# Reading a designed minibinder against a mannose-specific lectin, one substitution at a time

## The target and its site

The target is isoform 2 of a mannose-specific lectin from a flowering plant, one of a family of proteins known for recognizing mannose sugars. The binder is a 76-residue minibinder made of three helices. Both the structures and the changes in binding described here are computed, by a model that judges predicted interfaces, and nothing has been measured.

Target sequence: MGRTTSSPKAMMRIATVAAILTILASTCMARNVLTNGEGLYAGQSLDVEQYKFIMQDDCNLVLYEYSTPIWASNTGVTGKNGCRAVMQRDGNFVVYDVNGRPVWASNSVRGNGNYILVLQKDRNVVIYGSDIWSTGTLLEHRVPTSFY

Starting binder sequence: SLVEGTLQAISVARGYVKKKNPTARGASELMDVIANAYAAFEAEYGGDPSKESIFEALEEVYEQLEELYERLIRQQ

Here is the predicted structure of the unmutated complex.
């Protein structure tokens, strides 16, 4: 009811785009954003189109295109289970083991602020806020074969 | 929470609009983030007058990102 705006053209554009995206989201879209304090527990993922960014049960954080791993934290060899990847309020994205010890980090501390981590349709994973880190997996990049 | 996450997405998008060296890709990706946030927020809080300012902020920042995007692609 109180959603009226002073700009009918802007509201019409938003409503049209939102309706189209809502229809597509209800048929094929999945969650692709972490906000401050959110994380991926073991087995949880961000997903968009053919891309999956998953905190695996083996404590490896992996970006897949379909079934092909294209980037990994390479922490699966630590022998740890129950790891959790957290988008922190300080701008760092960190994988913690069950004891709260960090096993991997994006090393993107910028200070307390508002940050979001986005799995993008261009295959990249980017932290926005201070524009400080990505996986470097834009479609113009080759998939490193060593991440398997 | 959905409210807190939505406000954070708005804040990040507002910062991007004012960024010194934004990219058309970044603007486009954040437009998608804001549109999806709008859809999710409307599904939960549609018709709730106490949330009007958040809906308005989502609409406003989406328009600002769109204007930024259009400007950046014209410069290419």
């Amino acid at each position: 009811m109180g959603r009226t705006t002073s700009s009918p053209k802007a509201m019409m554009r938003i409503a049209t785009v939102a309706a189209i995206l809502t229809i597509l989201a209800s048929t094929c879209m999945a969650r692709n954003v972490l906000t401050n304090g959110e994380g991926l527990y073991a087995g949880q993922s961000l997903d968009v189109e053919q891309y999956k960014f998953i905190m695996q049960d083996d404590c490896n954080l992996v970006l897949y295109e379909y079934s092909t791993p294209i980037w990994a934290s390479n922490t699966g060899v630590t022998g740890k289970n129950g790891c959790r990847a957290v988008m922190q309020r300080d701008g760092n994205f960190v994988v913690y083991d069950v004891n709260g010890r960090p096993v991997w980090a994006s090393n993107s501390v910028r200070g307390n602020g508002n940050y979001i981590l986005v799995l993008q349709k261009d295959r990249n994973v980017v932290i926005y806020g201070s524009d400080i880190w990505s996986t470097g997996t834009l479609l113009e990049h080759r998939v490193p074969t060593s991440f398997y | 929470s959905l409210v807190e996450g939505t406000l954070q997405a708005i804040s990040v998008a507002r910062g991007y609009v004012k960024k010194k060296n934004p990219t058309a890709r970044g603007a486009s990706e954040l437009m998608d983030v804001i549109a999806n946030a709008y859809a999710a927020f409307e599904a939960e809080y549609g018709g709730d007058p106490s949330k009007e300012s958040i809906f308005e902020a989502l609409e406003e920042v989406y328009e600002q990102l769109e204007e930024l995007y259009e400007r950046l692609i014209r410069q290419q």

The site has two characters. One part is a helix, roughly Ala10 to Thr22, that is mostly greasy (Ile14, Val17, Leu21) but has Arg13 on it and Arg3 in the loop before it. The other is a patch of strands and loops where nonpolar Val33, Ile116 and Val118 sit among polar or charged Thr35, Asn36, Asn114, Gln120, Lys121, Asp122 and Tyr128.

In the starting model, the binder's helix 1 lies over the Thr35, Asn114 and Tyr128 region. Its helix 2 runs past Asp122, Lys121 and Val118. Helix 3 has little steady contact with the target. Each mutant below is compared with the parent, meaning the best design so far.

## Helix 2 at Asp122, helix 1 over the strands

The first mutant carries Arg25Tyr, near the start of helix 2, and is predicted to bind about as well as the parent, which stays in place. Arg25 forms a salt bridge with the target's Asp122. Tyr25 instead rests against Gln120 and Asp122 and hydrogen-bonds to the backbone of Asp122. The binder also resettles, taking its own Glu29 away from the like charge of Asp122. The new contacts plausibly make up for the lost charge pair.

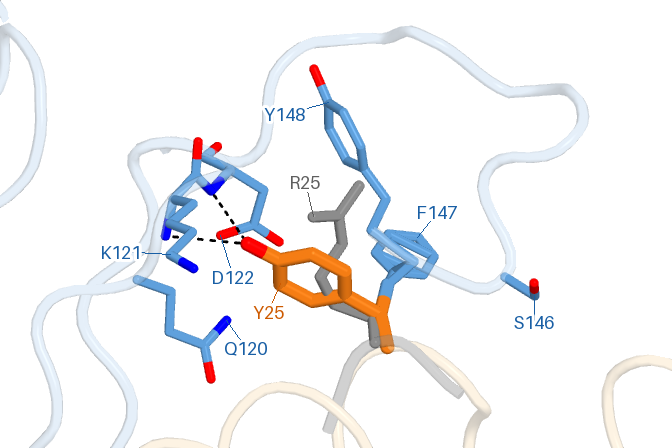
Close-up of Arg25Tyr, with the old side chain in gray, the new one in orange and target residues including Gln120, Lys121 and Asp122 in blue. In every panel, a dashed line is a polar contact in that particular model; only those that persist from model to model count as bonds in the text.

Next comes Gln8Tyr, on helix 1. This mutant is predicted to bind worse, so the parent is kept. Gln8 hydrogen-bonds to the target's Thr35 and to the backbone of Asn36. Tyr8 has neither bond, though it touches Thr35, Asn36 and Asn114 in a slightly moved pose. The wider contact doesn't pay off, perhaps because the ring is too bulky for this spot.

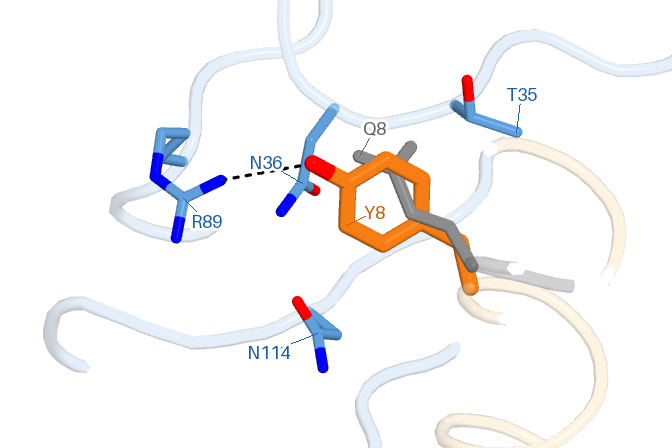
Close-up of Gln8Tyr, with the target's Thr35, Asn36, Arg89 and Asn114.

Val12Tyr, one helical turn further along, is predicted to bind far worse, and the parent stays. Val12 is a small nonpolar side chain nestled among the target's Asn114, Tyr115, Ile116 and Tyr128. With Tyr12 the model finds no placement it trusts, so there are no new contacts to interpret. The likeliest reading is one of size: a large ring where a compact side chain had been.

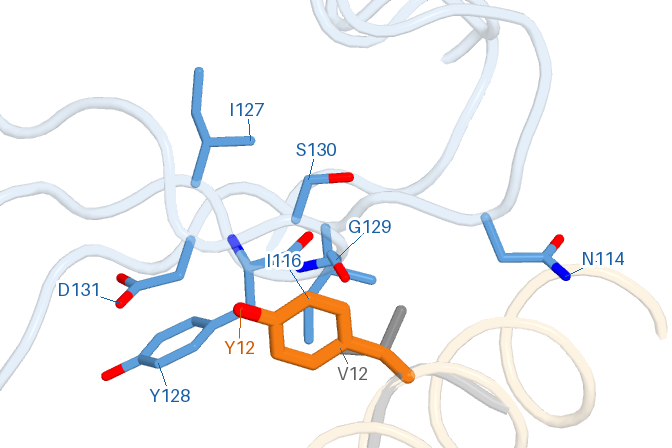
Close-up of Val12Tyr, the variant laid onto the earlier design's pose, with target residues including Asn114, Ile116 and Tyr128.

## The loop and helix 3

Gly46Pro falls in the loop between helices 2 and 3. The mutant is predicted to bind about as well as the parent, which remains the reference. Neither Gly46 nor Pro46 has a lasting contact with the target. The binder's position changes a little, but the contacts offer nothing to explain beyond a residue that sits clear of the interface.

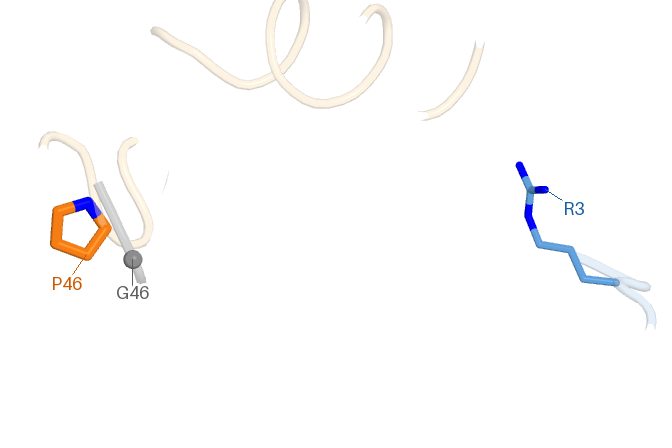
Close-up of Gly46Pro, with the target's Arg3.

Tyr62Val is on helix 3, and here too the predicted binding is about level, so the parent doesn't change. Tyr62 makes no steady contact, whereas Val62 reaches the target's Ile14. In the adjusted pose the binder's Ala35 also meets Val17, its Ala39 meets Leu21, and its Glu59 forms a salt bridge with Arg3. That is a longer list of contacts without a predicted gain, and the list itself doesn't say why.

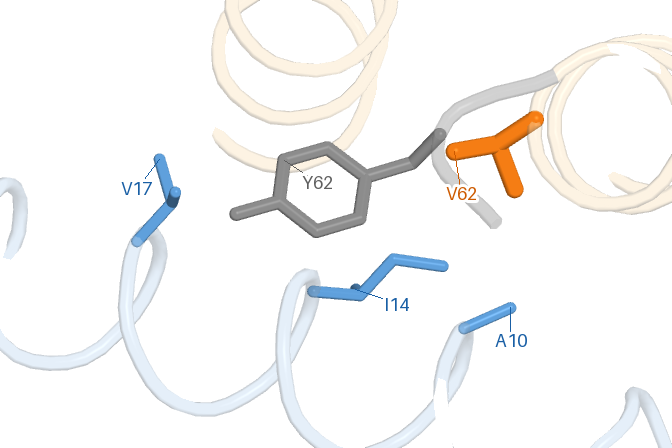
Close-up of Tyr62Val, with the target's Ala10, Ile14 and Val17.

Glu63Phe, the neighboring position, is likewise predicted to make no real difference, and the parent carries on. Glu63 has no steady partner on the target. Phe63 lies against Arg13 after a small shift of the binder. An aromatic ring can sit against an arginine side chain, but this contact appears to add little overall.

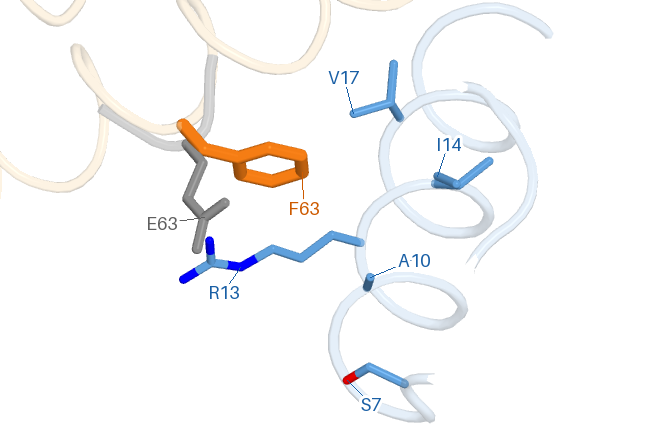
Close-up of Glu63Phe, with target residues including Ala10, Arg13 and Ile14.

## Helix 1 at Thr35, and the middle of helix 2

Gln8Ile returns to helix 1. This mutant is predicted to bind better and becomes the new parent. Ile8 gives up both of glutamine's hydrogen bonds, to Thr35 and to the backbone of Asn36, and settles against Thr35, Asn36 and Asn114. Tyr8 touched the same three residues and was predicted to do worse, so the contact list alone can't separate them. A compact nonpolar side chain probably suits this spot better than a large ring.

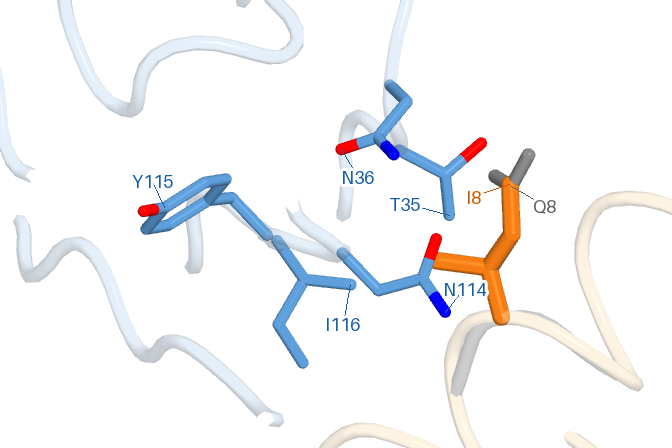
Close-up of Gln8Ile, the old binder laid onto the new pose, with target residues including Thr35, Asn36 and Asn114.

On that parent, Ser11Asn is predicted to leave binding about where it was, and is not carried forward. Ser11 both hydrogen-bonds to and rests against the target's Asn114. Asn11 keeps the contact but not the hydrogen bond, and the pose moves slightly. The single bond seems to be worth little here.

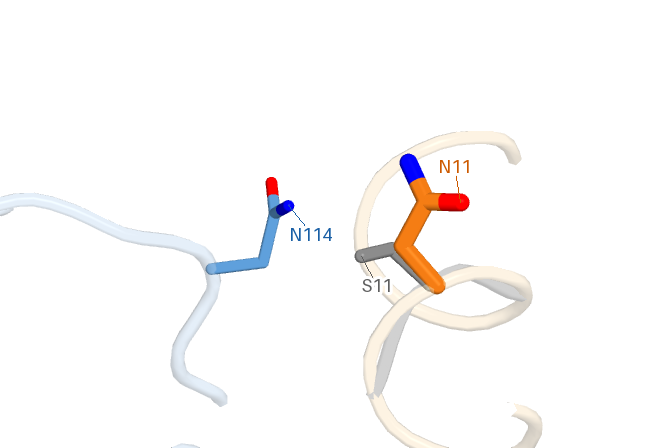
Close-up of Ser11Asn, the old binder laid onto the new pose, with the target's Asn114.

Ala39Ile is toward the end of helix 2, facing the target's helix. The mutant is predicted to bind about equally well, and the parent holds. Ala39 only grazes Thr16 and Ala19, and Ile39, in a shifted pose, only grazes Ala15. The larger side chain finds no firm partner, which fits the flat result.

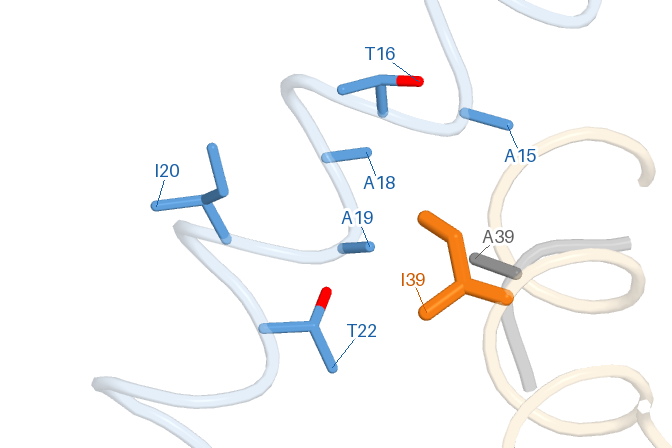
Close-up of Ala39Ile, with target residues including Ala15, Thr16 and Ala19.

Ala9Ile sits next to Ile8 on helix 1. It is predicted to bind better, and this mutant is the parent from here on. Ala9 makes only a glancing contact with the target's Ile116. Ile9 rests firmly against Thr35, with the binder slightly repositioned. The likely benefit is extra nonpolar surface at a place where alanine was too short to do much.

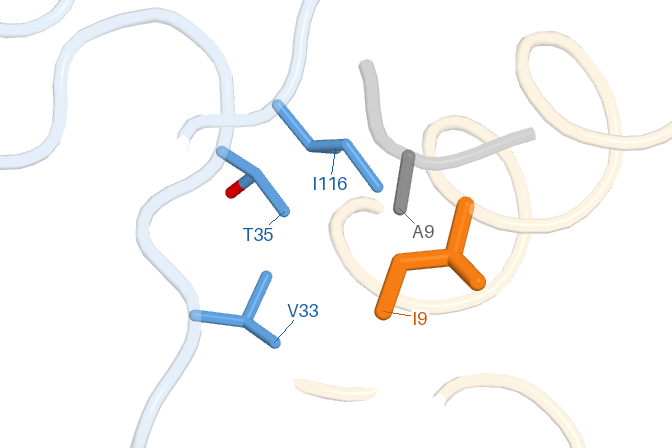
Close-up of Ala9Ile, with the target's Val33, Thr35 and Ile116.

## Lys121, Asn114 and the strand patch

Asp32Gln, on helix 2, is predicted to bind about as well as the parent, which is retained. Asp32 forms a salt bridge with the target's Lys121. Gln32 replaces it with a hydrogen bond to Lys121 and some side-chain contact, while the binder's Ala35 picks up Ile20 as the pose adjusts. A neutral polar side chain can apparently stand in for the charge.

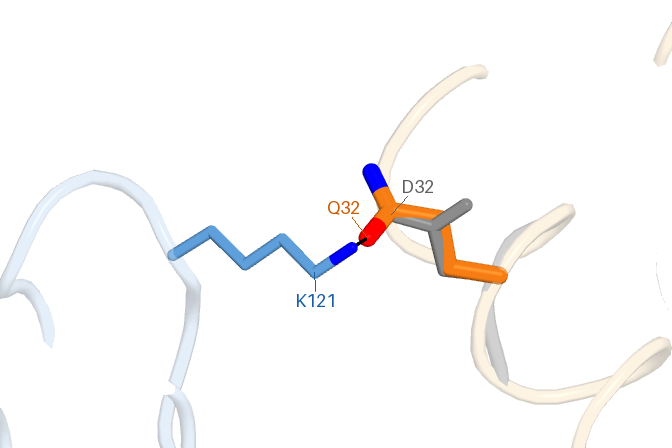
Close-up of Asp32Gln, the old binder laid onto the new pose, with the target's Lys121.

Ser11Gln is also predicted to be on a par with the parent, and isn't kept. Like Asn11, Gln11 still touches Asn114 but lacks serine's hydrogen bond. The pose shift brings the binder's Tyr38 to Ile20, Ala39 to Leu24 and Glu59 to Val17. None of this shows up as a predicted gain, and position 11 looks tolerant of small and medium polar side chains.

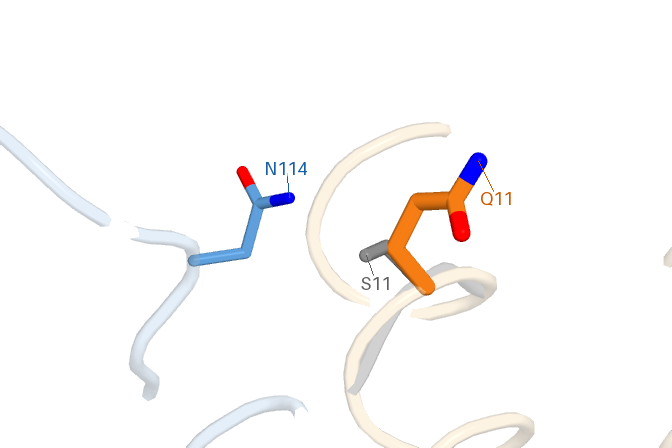
Close-up of Ser11Gln, the old binder laid onto the new pose, with the target's Asn114.

Ile9Tyr is predicted to bind worse, so the parent keeps Ile9. Tyr9 touches more of the target than Ile9 does: Val33 and Ile116 as well as Thr35. The binder's Glu66 also reaches Arg13. But the pose moves, and the binder's own Val33 loses its contact with the target's Val33. The ring may simply be too large to sit here without disturbing its surroundings.

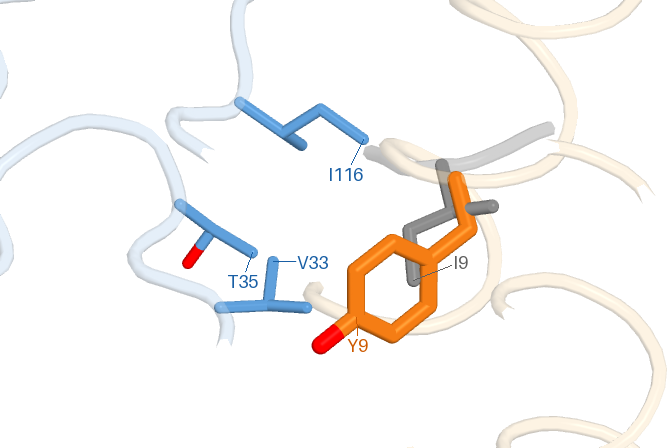
Close-up of Ile9Tyr, with the target's Val33, Thr35 and Ile116.

## The faces toward the target's helix

Ala35Val, midway along helix 2, is predicted to bind no differently to any meaningful degree, and the parent stands. Neither Ala35 nor Val35 holds a steady contact with the target, although the pose shifts. There is little here for the contacts to explain.

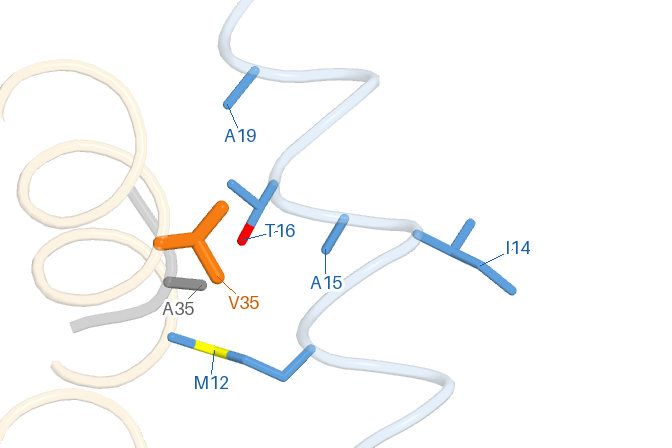
Close-up of Ala35Val, with target residues including Ile14, Ala15 and Ala19.

Ala35Ile is larger again, and still the prediction is roughly even, leaving the parent as it was. Ile35 does reach the target's Val17 and Leu21, and the binder's Glu59 gains contact with Met11. Nonpolar against nonpolar is sensible chemistry, yet no advantage is predicted, and the contacts don't reveal what offsets it.

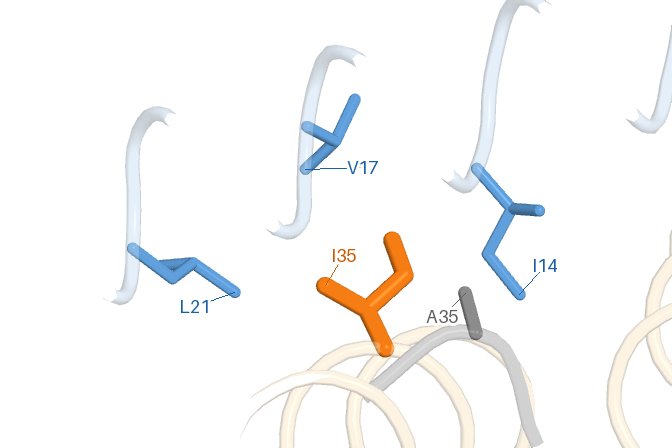
Close-up of Ala35Ile, with the target's Ile14, Val17 and Leu21.

Leu58Phe, on helix 3, is another mutant predicted to match its parent, which goes forward unaltered. Leu58 has no steady contact, and Phe58 merely brushes Ile14. In the shifted pose, the binder's Glu59 meets Met11 and its Glu66 meets Arg13. The substituted side chain itself hardly takes part in the interface, which fits the small effect.

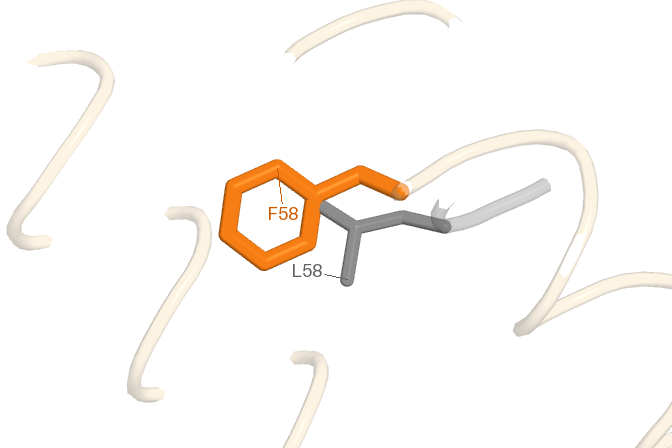
Close-up of Leu58Phe, where no target residue is close enough to be drawn.

## Gln120, Tyr128 and Thr35

Gly26Asn, near the start of helix 2, is predicted to bind better and becomes the parent. Gly26 has no side chain to offer and only skims the target's Tyr128. Asn26 hydrogen-bonds to both Gln120 and Tyr128 and rests against Tyr128. As the pose changes, the binder's Glu29 gains contact with Lys121 and hydrogen bonds to the backbone of Lys121 and Asp122, while Arg25 loses its salt bridge with Asp122. A polar side chain among polar partners is a reasonable explanation, though the shifted neighbors may share in the effect.

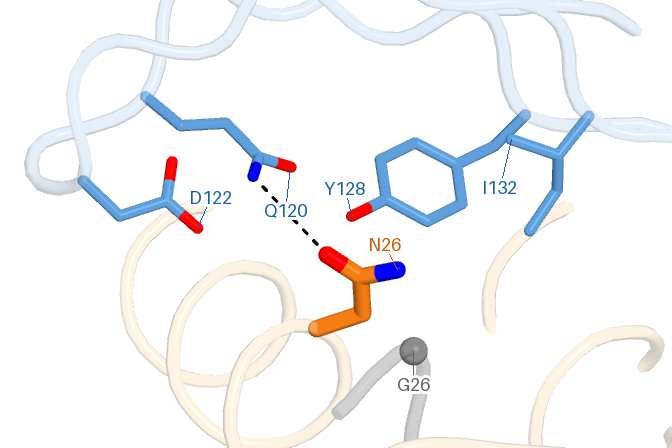
Close-up of Gly26Asn, with the target's Gln120, Asp122, Tyr128 and Ile132.

Ile8Tyr puts tyrosine at position 8 in this improved background. The mutant is predicted to bind far worse, and the parent keeps Ile8. Tyr8 touches the same Thr35, Asn36 and Asn114 as Ile8. What disappears is elsewhere: the binder's Ala35 contact with Val17, Asn36 with Leu21, and Tyr38 with Ile14. As with the earlier Tyr8, bulk is the likeliest problem.

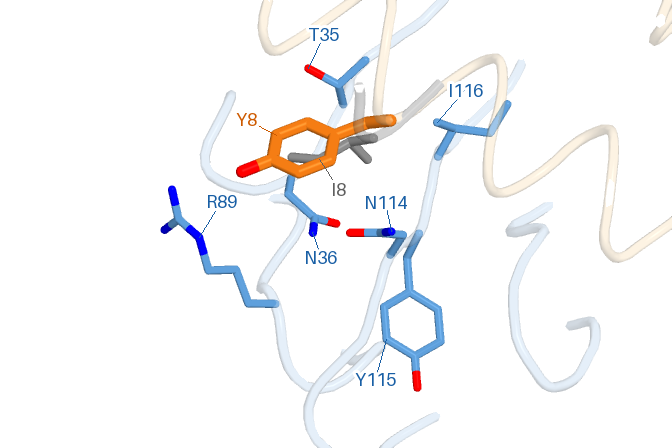
Close-up of Ile8Tyr, with target residues including Thr35, Asn36 and Asn114.

## The best design and what this target wants

The best design overall is the Gly26Asn mutant, which also carries Gln8Ile and Ala9Ile. It is predicted to bind far better than the starting binder.

Final binder sequence: SLVEGTLIIISVARGYVKKKNPTARNASELMDVIANAYAAFEAEYGGDPSKESIFEALEEVYEQLEELYERLIRQQ

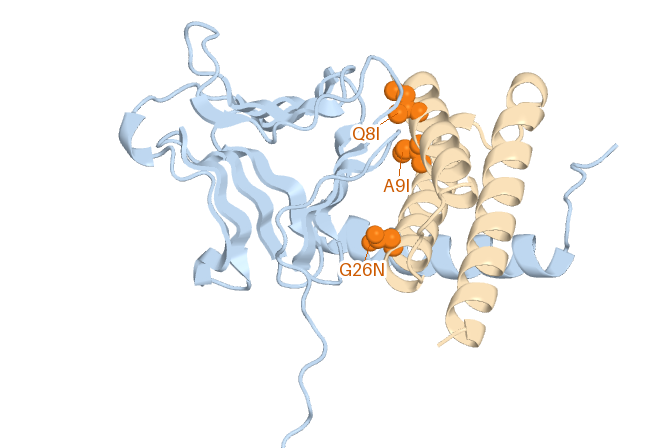
The whole final complex, target in pale blue and binder in pale orange, with the side chains that differ from the start shown as orange spheres.

The predictions favor a compact, nonpolar helix 1 over the target's strand patch. Isoleucine is the best side chain tried at positions 8 and 9, against Thr35 and its neighbors, and valine at 12 should stay. Tyrosine is the thing to avoid: it is predicted to hurt at all three positions, even where it keeps or adds contacts.

On helix 2, position 26 favors asparagine, which can hydrogen-bond to Gln120 and Tyr128, although that substitution also rearranged its neighbors. Positions 25 and 32 are more forgiving. Arginine or tyrosine near Asp122, and aspartate or glutamine at Lys121, are predicted to serve about equally, as are serine, asparagine and glutamine at position 11 on helix 1.

Toward the target's helix, the substitutions tried at 35, 39, 58, 62 and 63 changed little, as did the one in the loop at 46. In the final model, the binder's Glu59 and Glu66 form salt bridges with Arg3 and Arg13. That makes acidic side chains there sensible to keep, though neither was tested by substitution. The broader lesson is that a longer contact list is not a reliable sign of better predicted binding. Here, the size and polarity of the side chain at each spot are the better guide.